Sequence changes in an antibody Fv against a MABP domain-containing protein

The target is a MABP domain-containing protein from Actinomycetes.

Target sequence: MAVTNITILEGQDQPPPPGWHKDPTDLNKGAGGAYLYLAFETDGSEEAVSDIYFLLSKEQDPPDGYIKIDTDLNKGAGGAYIYLTFTRTADYAPIQYLTVVSSSDPNANAPDGYTRIDVDLNKGAGGKYIYLCYRK

Starting Fv, with VH and VL each numbered sequentially: VH: QVQLVQSGAEVKKPGASVKVSCKASGYTFTNYYIHWVRQAPGQGLEWMGRIYFASGSTKYAPRLQDRVTMTRDTSTSTVYMELSSLRSEDTAVYYCARIRRAGRAYWGQGTTVTVSS VL: DVVMTQSPLSLPVTLGQPASISCKSSQSLLDYNAISSLNWFQQRPGQSPRRLIYEGSNRASGVPDRFSGSGSGTDFTLKISRVEAEDVGVYYCMQNLFNPLTFGQGTRLEIK

Modelled complex:
């Protein structure tokens, strides 16, 4: 099983594409911005996603071979600009699944078997600490 | 297979400009960077800048930013590096390269530029 | 600019013996995932550079297992467990976390 695609859903009641997974965590939780949710496809027709990299400014270009999702993850919340990028290179192991953790503690652990990406997706916005976690 | 093929050697006089090409093949996507790195005779490697092929966005080494221009032609999958106001110290082998975060890096064969009066 | 300092700059080695090259950066090369953005390149005489190691310790495809990279943050080492004749050339470290990208001065490896 592998993650093959990622998108960001805008809107509290926005359903994921058919057959995709929607993580229930509002990426702007507690910050007052747009309602934003992680959605991803497993075992789709594209090659597996193998790495995720966050851009921390509007002007930052994605790394070589990464696809940028143009949604600012702090949209309407007044924090840092944050954009998700991802790659399908076979030089990294495939990502099997994704989850989002929300906590008042910046040191919150990923669930067992997951790796936490050390970027607060609510950075500078005054809400919960929000971290994307992946399992390989 | 990924391949970067550069234009041939050039001999220039001080004050002239040179434009070196780098044609990429084996890619089906446009979300890659081409870096330019030069090497003066007997010297180490010096990064000159890079261009993002999809947008044409550039970043240049501060030492060279007033004299270097990088462009691309999407129809031919070709990147160009132009260095103006040439000096004898610009005599070097000029490489184009794709250097991802992970995996193999790909380098052109190099283009010798000789600047002499 | 991030300064990359290699030592030694000249490294004569007996065939079959180990070799070790140090690279120090003026700033930490750890990204937010604790991955070091440090690369090692080999340039054989008359050839274009070839990447040996990325992210501090990962061998690129096709690189023999006698090459290994170690270190983190600011201090990095390239090791060749048993030097072969084909290993003659110049070795460069390079950081790709900060613009401008910067190389070490190079270490010339020769068979004595």
């Amino acid at each position: 099983m592998a993650v093959t695609n990622i998108t960001i859903l805008e809107g509290q009641d926005q359903p994921p594409p058919p057959g995709w997974h929607k993580d229930p965590t509002d990426l702007n939780k507690g910050a007052g911005g747009a309602y934003l949710y992680l959605a991803f496809e497993t075992d789709g027709s594209e090659e597996a996603v193998s790495d995720i990299y966050f851009l921390l400014s509007k002007e930052q270009d994605p790394p070589d071979g990464y696809i940028k999702i143009d949604t600012d993850l702090n949209k309407g919340a007044g924090g840092a600009y944050i954009y998700l990028t991802f790659t399908r290179t076979a030089d990294y192991a495939p990502i099997q699944y994704l989850t989002v953790v929300s906590s008042s503690d910046p040191n919150a652990n990923a669930p067992d078997g997951y790796t936490r990406i050390d970027v607060d997706l609510n950075k500078g916005a005054g809400g919960k600490y929000i971290y994307l976690c992946y399992r390989k | 297979q990924v391949q970067l093929v550069q234009s041939g050697a050039e001999v220039k006089k001080p004050g002239a400009s040179v434009k070196v090409s780098c044609k990429a093949s084996g890619y089906t996507f446009t979300n890659y960077y081409i870096h330019w790195v030069r090497q003066a005779p007997g010297q180490g490697l010096e990064w000159m800048g890079r261009i993002y092929f999809a947008s044409g966005s550039t970043k240049y080494a501060p030492r060279l930013q007033d004299r270097v221009t990088m462009t691309r032609d999407t129809s031919t999958s070709t990147v160009y590096m132009e260095l103006s106001s040439l000096r004898s110290e610009d005599t070097a082998v000029y490489y184009c390269a794709r250097i991802r975060r992970a995996g193999r890096a790909y380098w052109g064969q190099g283009t010798t530029v000789t600047v002499s009066s | 600019d991030v300064v990359m300092t290699q030592s030694p700059l000249s490294l004569p080695v007996t065939l079959g013996q180990p070799a070790s090259i140090s690279c120090k950066s003026s700033q930490s090369l750890l990204d937010y995932n604790a991955i070091s953005s440090l690369n090692w390149f080999q340039q054989r005489p008359g050839q274009s550079p070839r990447r040996l190691i990325y992210e501090g310790s990962n061998r690129a495809s096709g690189v023999p297992d006698r090459f290994s990279g170690s270190g983190s943050g600011t201090d990095f080492t390239l090791k060749i467990s048993r030097v072969e004749a084909e290993d003659v050339g110049v070795y460069y470290c390079m950081q790709n976390l900060f613009n401008p990208l910067t190389f070490g001065q190079g270490t010339r490896l020769e068979i004595k």

All structures here are computer models, and every effect on binding is predicted from them, not measured.

1. The first mutant is VH R101K/A105S, both in CDR-H3. VH R101 lies against target Y53, P63 and Y66, while VH A105 has no lasting contact with the target. The pair is predicted to improve binding and becomes the parent sequence. The lysine keeps the arginine's neighbours and adds a salt bridge to target D51 and a hydrogen bond to target Y92. VL D31 and N33 take over from VL Y32 against target Y53. The new polar contacts may help, but the serine could also contribute by shaping the loop, although it does not engage the target.

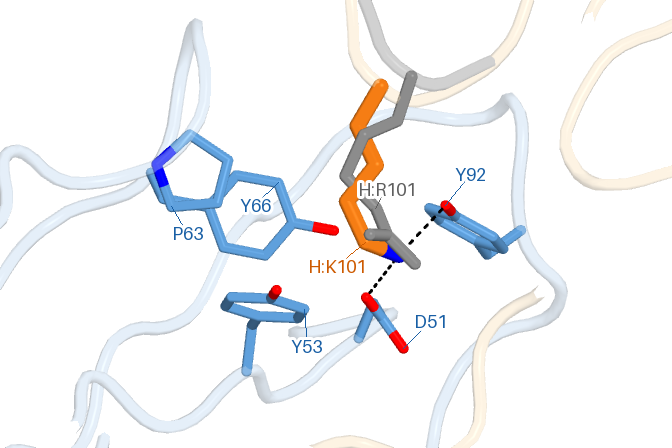
VH R101K beside target D51, Y53, Y66 and Y92, with the old side chain in gray, the new one in orange and the target residues in blue. In every panel, a dashed line is a polar contact in that particular model; the text follows the consensus of the predictions, so the two can differ.

2. VH F29S/VL N33M alters CDR-H1 and CDR-L1. VH F29 makes no consistent target contact, whereas VL N33 rests on target Y53, F54 and V119 and hydrogen bonds to the F54 backbone. Predicted affinity is higher, and both changes are carried forward. VH S29 also stays out of the interface, and VL M33 settles against target I117. VL Y32 returns to target Y53 and the F54 backbone, while VL D31 leaves target Y53 and VH K101 loses its salt bridge. A hydrophobic match between methionine and isoleucine is a plausible source of the gain, though neither change is tested alone.

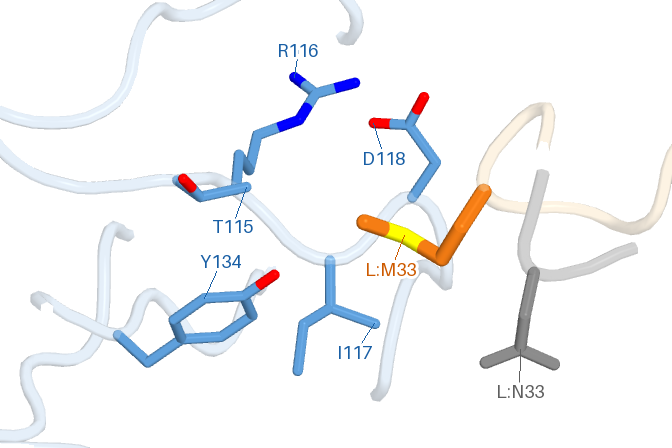
VL N33M near target R116, I117 and D118, with the old binder superimposed on the new pose.

3. VH K101R restores the original residue where lysine now touches target Y53 and Y66 and hydrogen bonds to Y92. This mutant scores above the parent sequence and replaces it. The arginine forms a salt bridge with target D51, hydrogen bonds to Y66, and lies against Y53, P63 and Y66. Its flat guanidinium group probably suits a site that combines aromatic rings with a carboxylate. The gain in mutant 1 may therefore have come from VH A105S, or the preference at VH 101 may depend on the surrounding sequence.

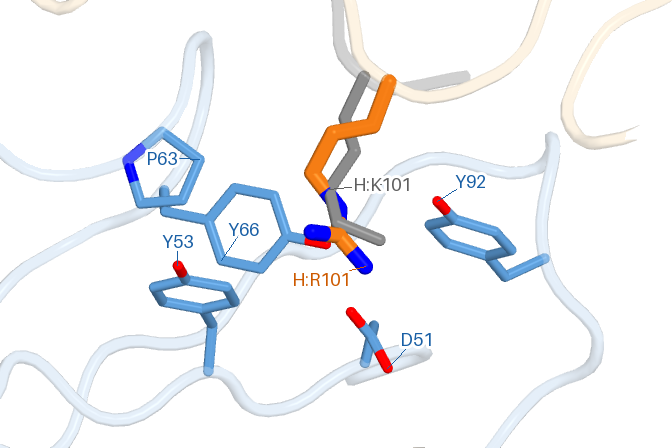
VH K101R among target D51, Y53, P63, Y66 and Y92.

4. VH A102W puts tryptophan in place of the CDR-H3 alanine that sits against target Y92. The change is predicted to destabilize the complex severely and is discarded. No reliable binding pose emerges, so the new contacts are unknown. The indole may simply be too large for a space that fits a methyl group.

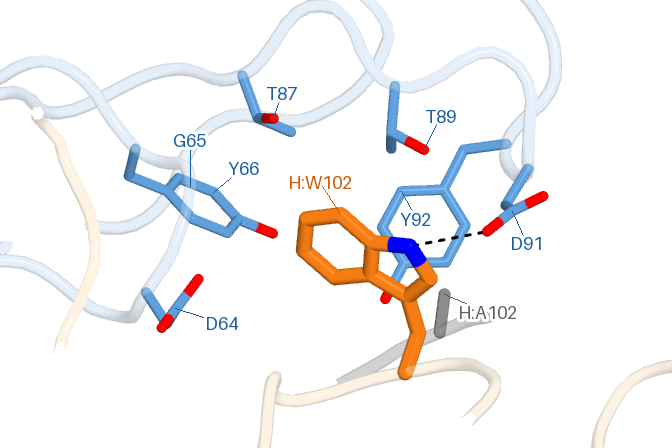
VH A102W with target Y66, T89, D91 and Y92.

5. VH G103A adds a methyl group to the next loop residue, which only grazes target D91. Predicted affinity is much lower, so glycine stays. The alanine is just as marginal a contact, but VH Y52 leaves target D61 and P62, VH Y33 leaves target P63, and VH R50 pairs with target D61. These distant effects suggest that glycine allows a backbone conformation that positions the neighbouring loops.

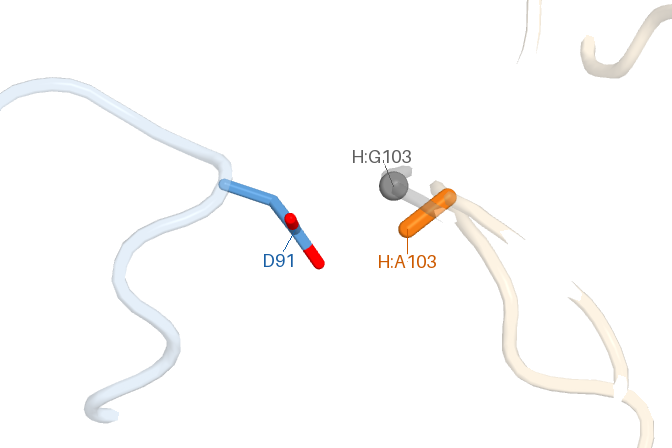
VH G103A beside target D91.

6. VH N31D/A102W combines a CDR-H1 change with tryptophan at the alanine facing target Y92. VH N31 rests on target G65 and hydrogen bonds to the backbones of G65 and Y66. The mutant scores far below the parent sequence and is dropped. The pose shifts, with the tryptophan against target Y66 and VH Y33 losing its bond to the target P62 backbone. The aspartate keeps the main-chain bond to target G65 and touches I67, but loses the bond to Y66. Given mutant 4, the tryptophan could account for the decline, leaving the aspartate's effect uncertain.

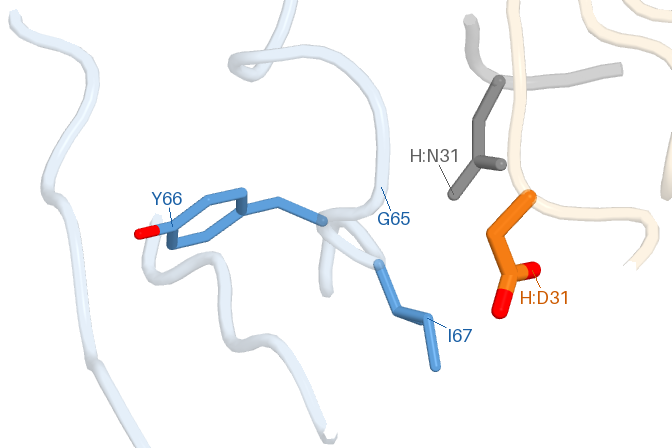
VH N31D alongside target G65, Y66 and I67.

7. VH R98Y/VL M33Y introduces two tyrosines. VH R98, in CDR-H3, forms a salt bridge with target D64, and VL M33 lies on target I117 and D118. Together the changes are expected to hurt binding badly, and neither is kept. The model gives no trustworthy pose. Loss of the charge pair is one possible cause, and a rigid ring replacing the flexible methionine is another.

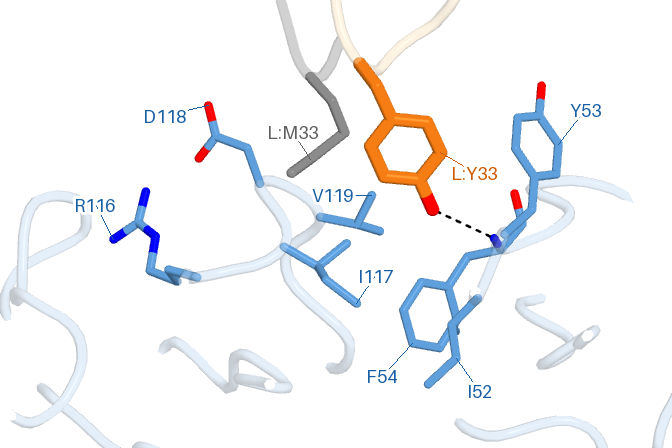
VL M33Y near target Y53, F54, I117, D118 and V119.

8. VH A102M places a long, flexible side chain where alanine meets target Y92. It is predicted to impair binding greatly, and the parent sequence stands. The methionine reaches target D51 and Y66 as well as Y92, but VH Y52 loses target D61 and P62, and VL Y54 loses its bond to the target D91 backbone. As with tryptophan, added bulk here seems to disturb the fit elsewhere.

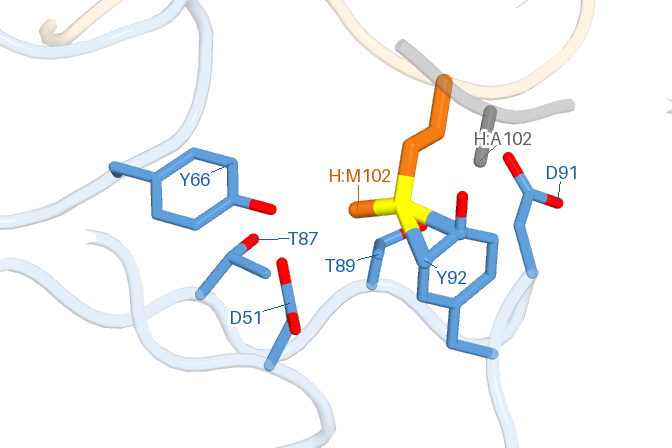
VH A102M among target D51, Y66, D91 and Y92.

9. VH Y32K/VL Y54W replaces a CDR-H1 tyrosine that brushes target D64 and a framework tyrosine that hydrogen bonds to the target D91 backbone. Predicted affinity is essentially unchanged, and the changes are not adopted. The lysine remains at the fringe of target D64, while the tryptophan exchanges the hydrogen bond for packing against target D91 and Y92. VL Y32 gains contact with target I117, and VH R101 stops packing against target Y66. The gains and losses may roughly cancel.

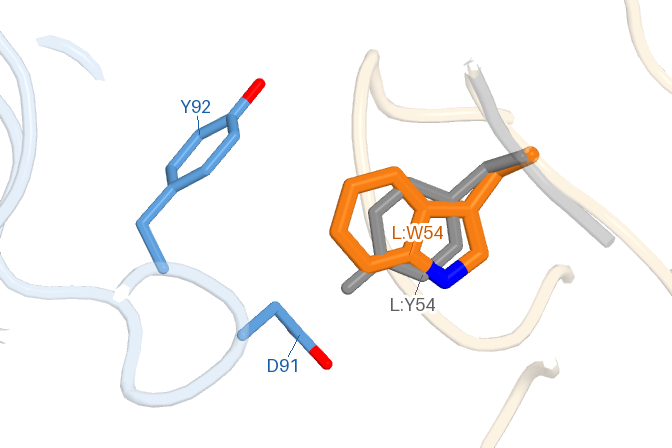
VL Y54W next to target D91 and Y92.

10. VH Y33R/G103Y changes two loops. VH Y33, in CDR-H1, covers target P63 and D64 and hydrogen bonds to D64 and the P62 backbone, while VH G103 skims target D91. The pair is predicted to destabilize the complex strongly and is set aside. In a shifted pose, the arginine retains both hydrogen bonds but misses target P63, the new tyrosine finds no stable partner, and VH N31 loses its bonds to the target backbone. Since even alanine is costly at VH 103, losing the glycine is a likely contributor.

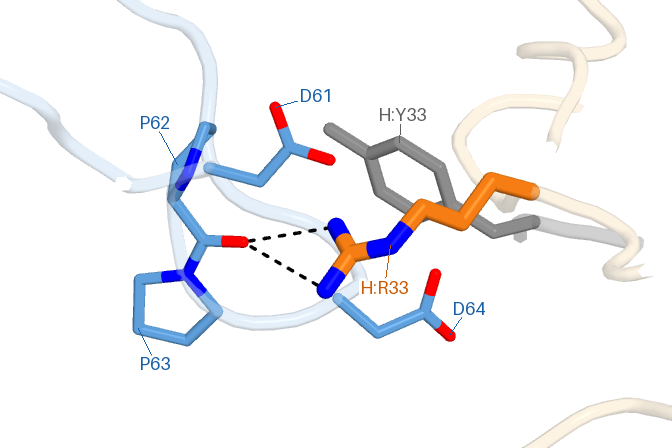
VH Y33R along target D61, P62, P63 and D64, with the old binder superimposed on the new pose.

11. VH R101I/G103R moves a positive charge along CDR-H3, from the arginine that engages target D51, Y53, P63 and Y66 to the position bordering target D91. This mutant scores far below the parent sequence, which is retained. Its pose is too uncertain to assign contacts. Isoleucine cannot supply the salt bridge or side-chain hydrogen bond, and replacing the glycine probably adds to the penalty.

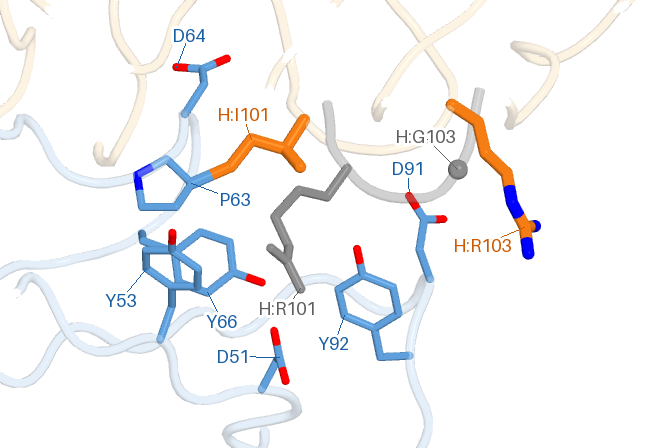
VH R101I/G103R with target D51, Y53, Y66, D91 and Y92.

12. VH R100A shortens a CDR-H3 arginine that leans on target D64 and forms a salt bridge with target D91. The mutant scores about level with the parent sequence and is not carried forward. Alanine still touches target D64, and only the salt bridge disappears. That pair apparently contributes little overall, perhaps because its attraction is offset by the cost of displacing water and ordering a long side chain.

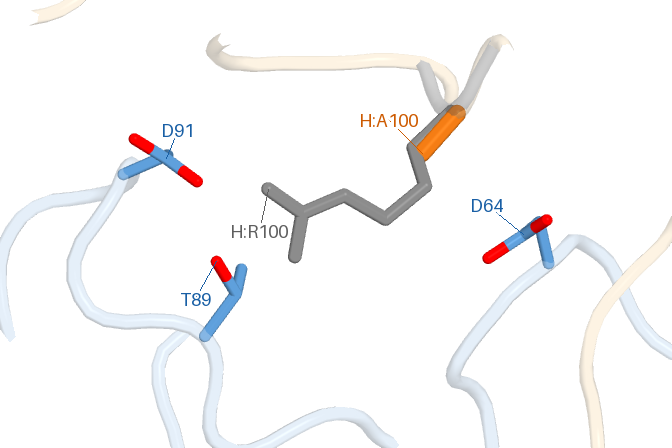
VH R100A near target D64, T89 and D91.

13. VH N31Y/VL M33G replaces the asparagine at target G65 and Y66 and the methionine at target I117 and D118. Predicted affinity is far lower, so both changes are rejected. The tyrosine keeps only the main-chain bond to target G65, and the glycine has no persistent contact. Losses at two separate patches could explain the result, but their shares cannot be separated.

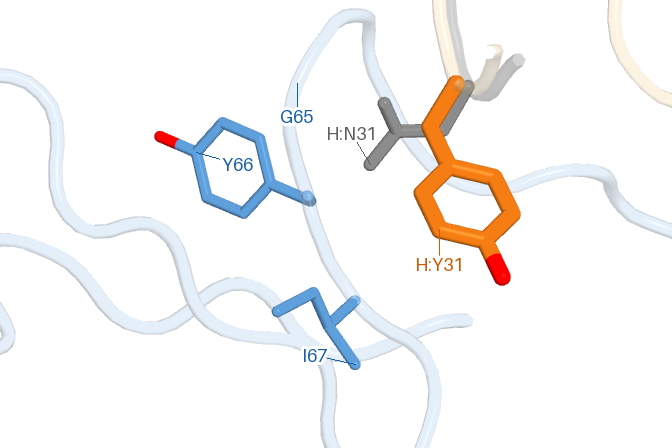
VH N31Y beside target G65, Y66 and I67.

14. VH R101H/G103H substitutes histidine for both the arginine bridging to target D51 and the glycine near target D91. The combination is predicted to impair binding severely and is not retained. No dependable pose is found. Histidine is shorter than arginine and mostly uncharged at neutral pH, so it probably serves target D51 poorly, although the glycine replacement alone might explain the decline.

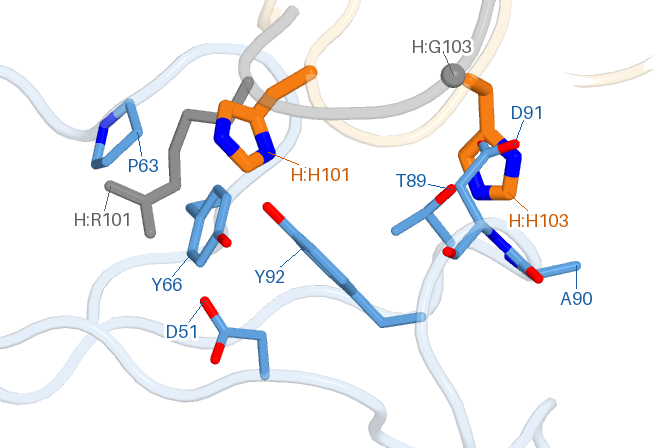
VH R101H/G103H near target D51, Y66, D91 and Y92, with the mutant superimposed on the earlier design's pose.

15. VH R100H puts an imidazole ring in place of the arginine contacting target D64 and D91. The change is expected to hurt binding greatly, and arginine stays. Histidine keeps the target D64 contact and loses the salt bridge, just as alanine does, so the missing bridge is an insufficient explanation. Here VH N31 also loses its packing against target G65 and its bond to the Y66 backbone, suggesting that the ring disturbs how CDR-H1 is seated.

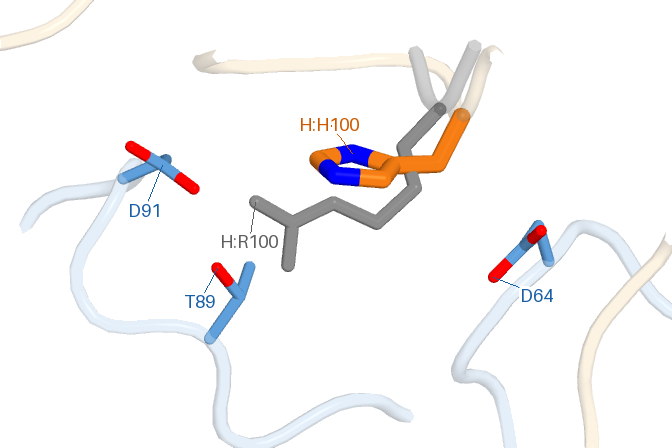
VH R100H with target D64, T89 and D91.

The best design is mutant 3, which carries VH F29S/A105S and VL N33M and has a much higher predicted affinity than the starting Fv.

Final sequence: VH: QVQLVQSGAEVKKPGASVKVSCKASGYTSTNYYIHWVRQAPGQGLEWMGRIYFASGSTKYAPRLQDRVTMTRDTSTSTVYMELSSLRSEDTAVYYCARIRRAGRSYWGQGTTVTVSS VL: DVVMTQSPLSLPVTLGQPASISCKSSQSLLDYMAISSLNWFQQRPGQSPRRLIYEGSNRASGVPDRFSGSGSGTDFTLKISRVEAEDVGVYYCMQNLFNPLTFGQGTRLEIK

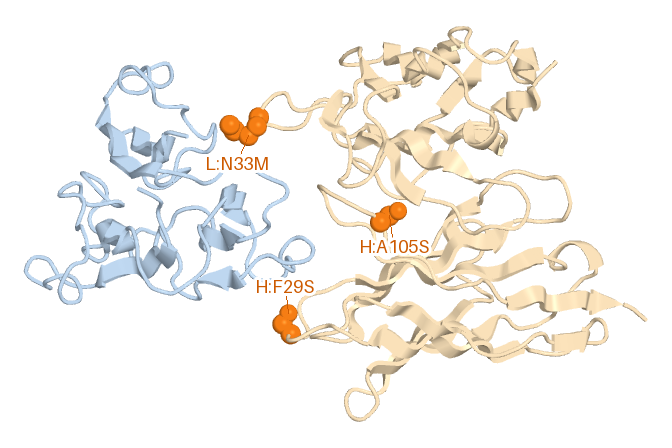
The final complex, with the target in pale blue, the binder in pale orange and the side chains of VH S29, VH S105 and VL M33 as orange spheres.

The predictions favor a binder that grips the target loop from D61 to Y66 with VH N31, Y33 and Y52, using aromatic packing and hydrogen bonds to the target backbone. Positive charges meet two target carboxylates, VH R98 at D64 and VH R101 at D51, with arginine preferred to lysine at VH 101 in the final background. On the light chain, E55 hydrogen bonds to target Y92, Y32 covers target Y53 and V119, and a flexible hydrophobic residue at VL 33 appears to suit target I117. The serines at VH 29 and 105 accompany predicted gains, but contacts do not explain their roles.

There is some latitude near target D91, where VH 100 accepts alanine, though not histidine, and VL 54 accepts tryptophan, at least alongside VH Y32K. The clearest thing to avoid is added bulk at VH A102 and G103. Every mutant that enlarges either has a much lower predicted affinity, even when the larger side chain touches more of the target.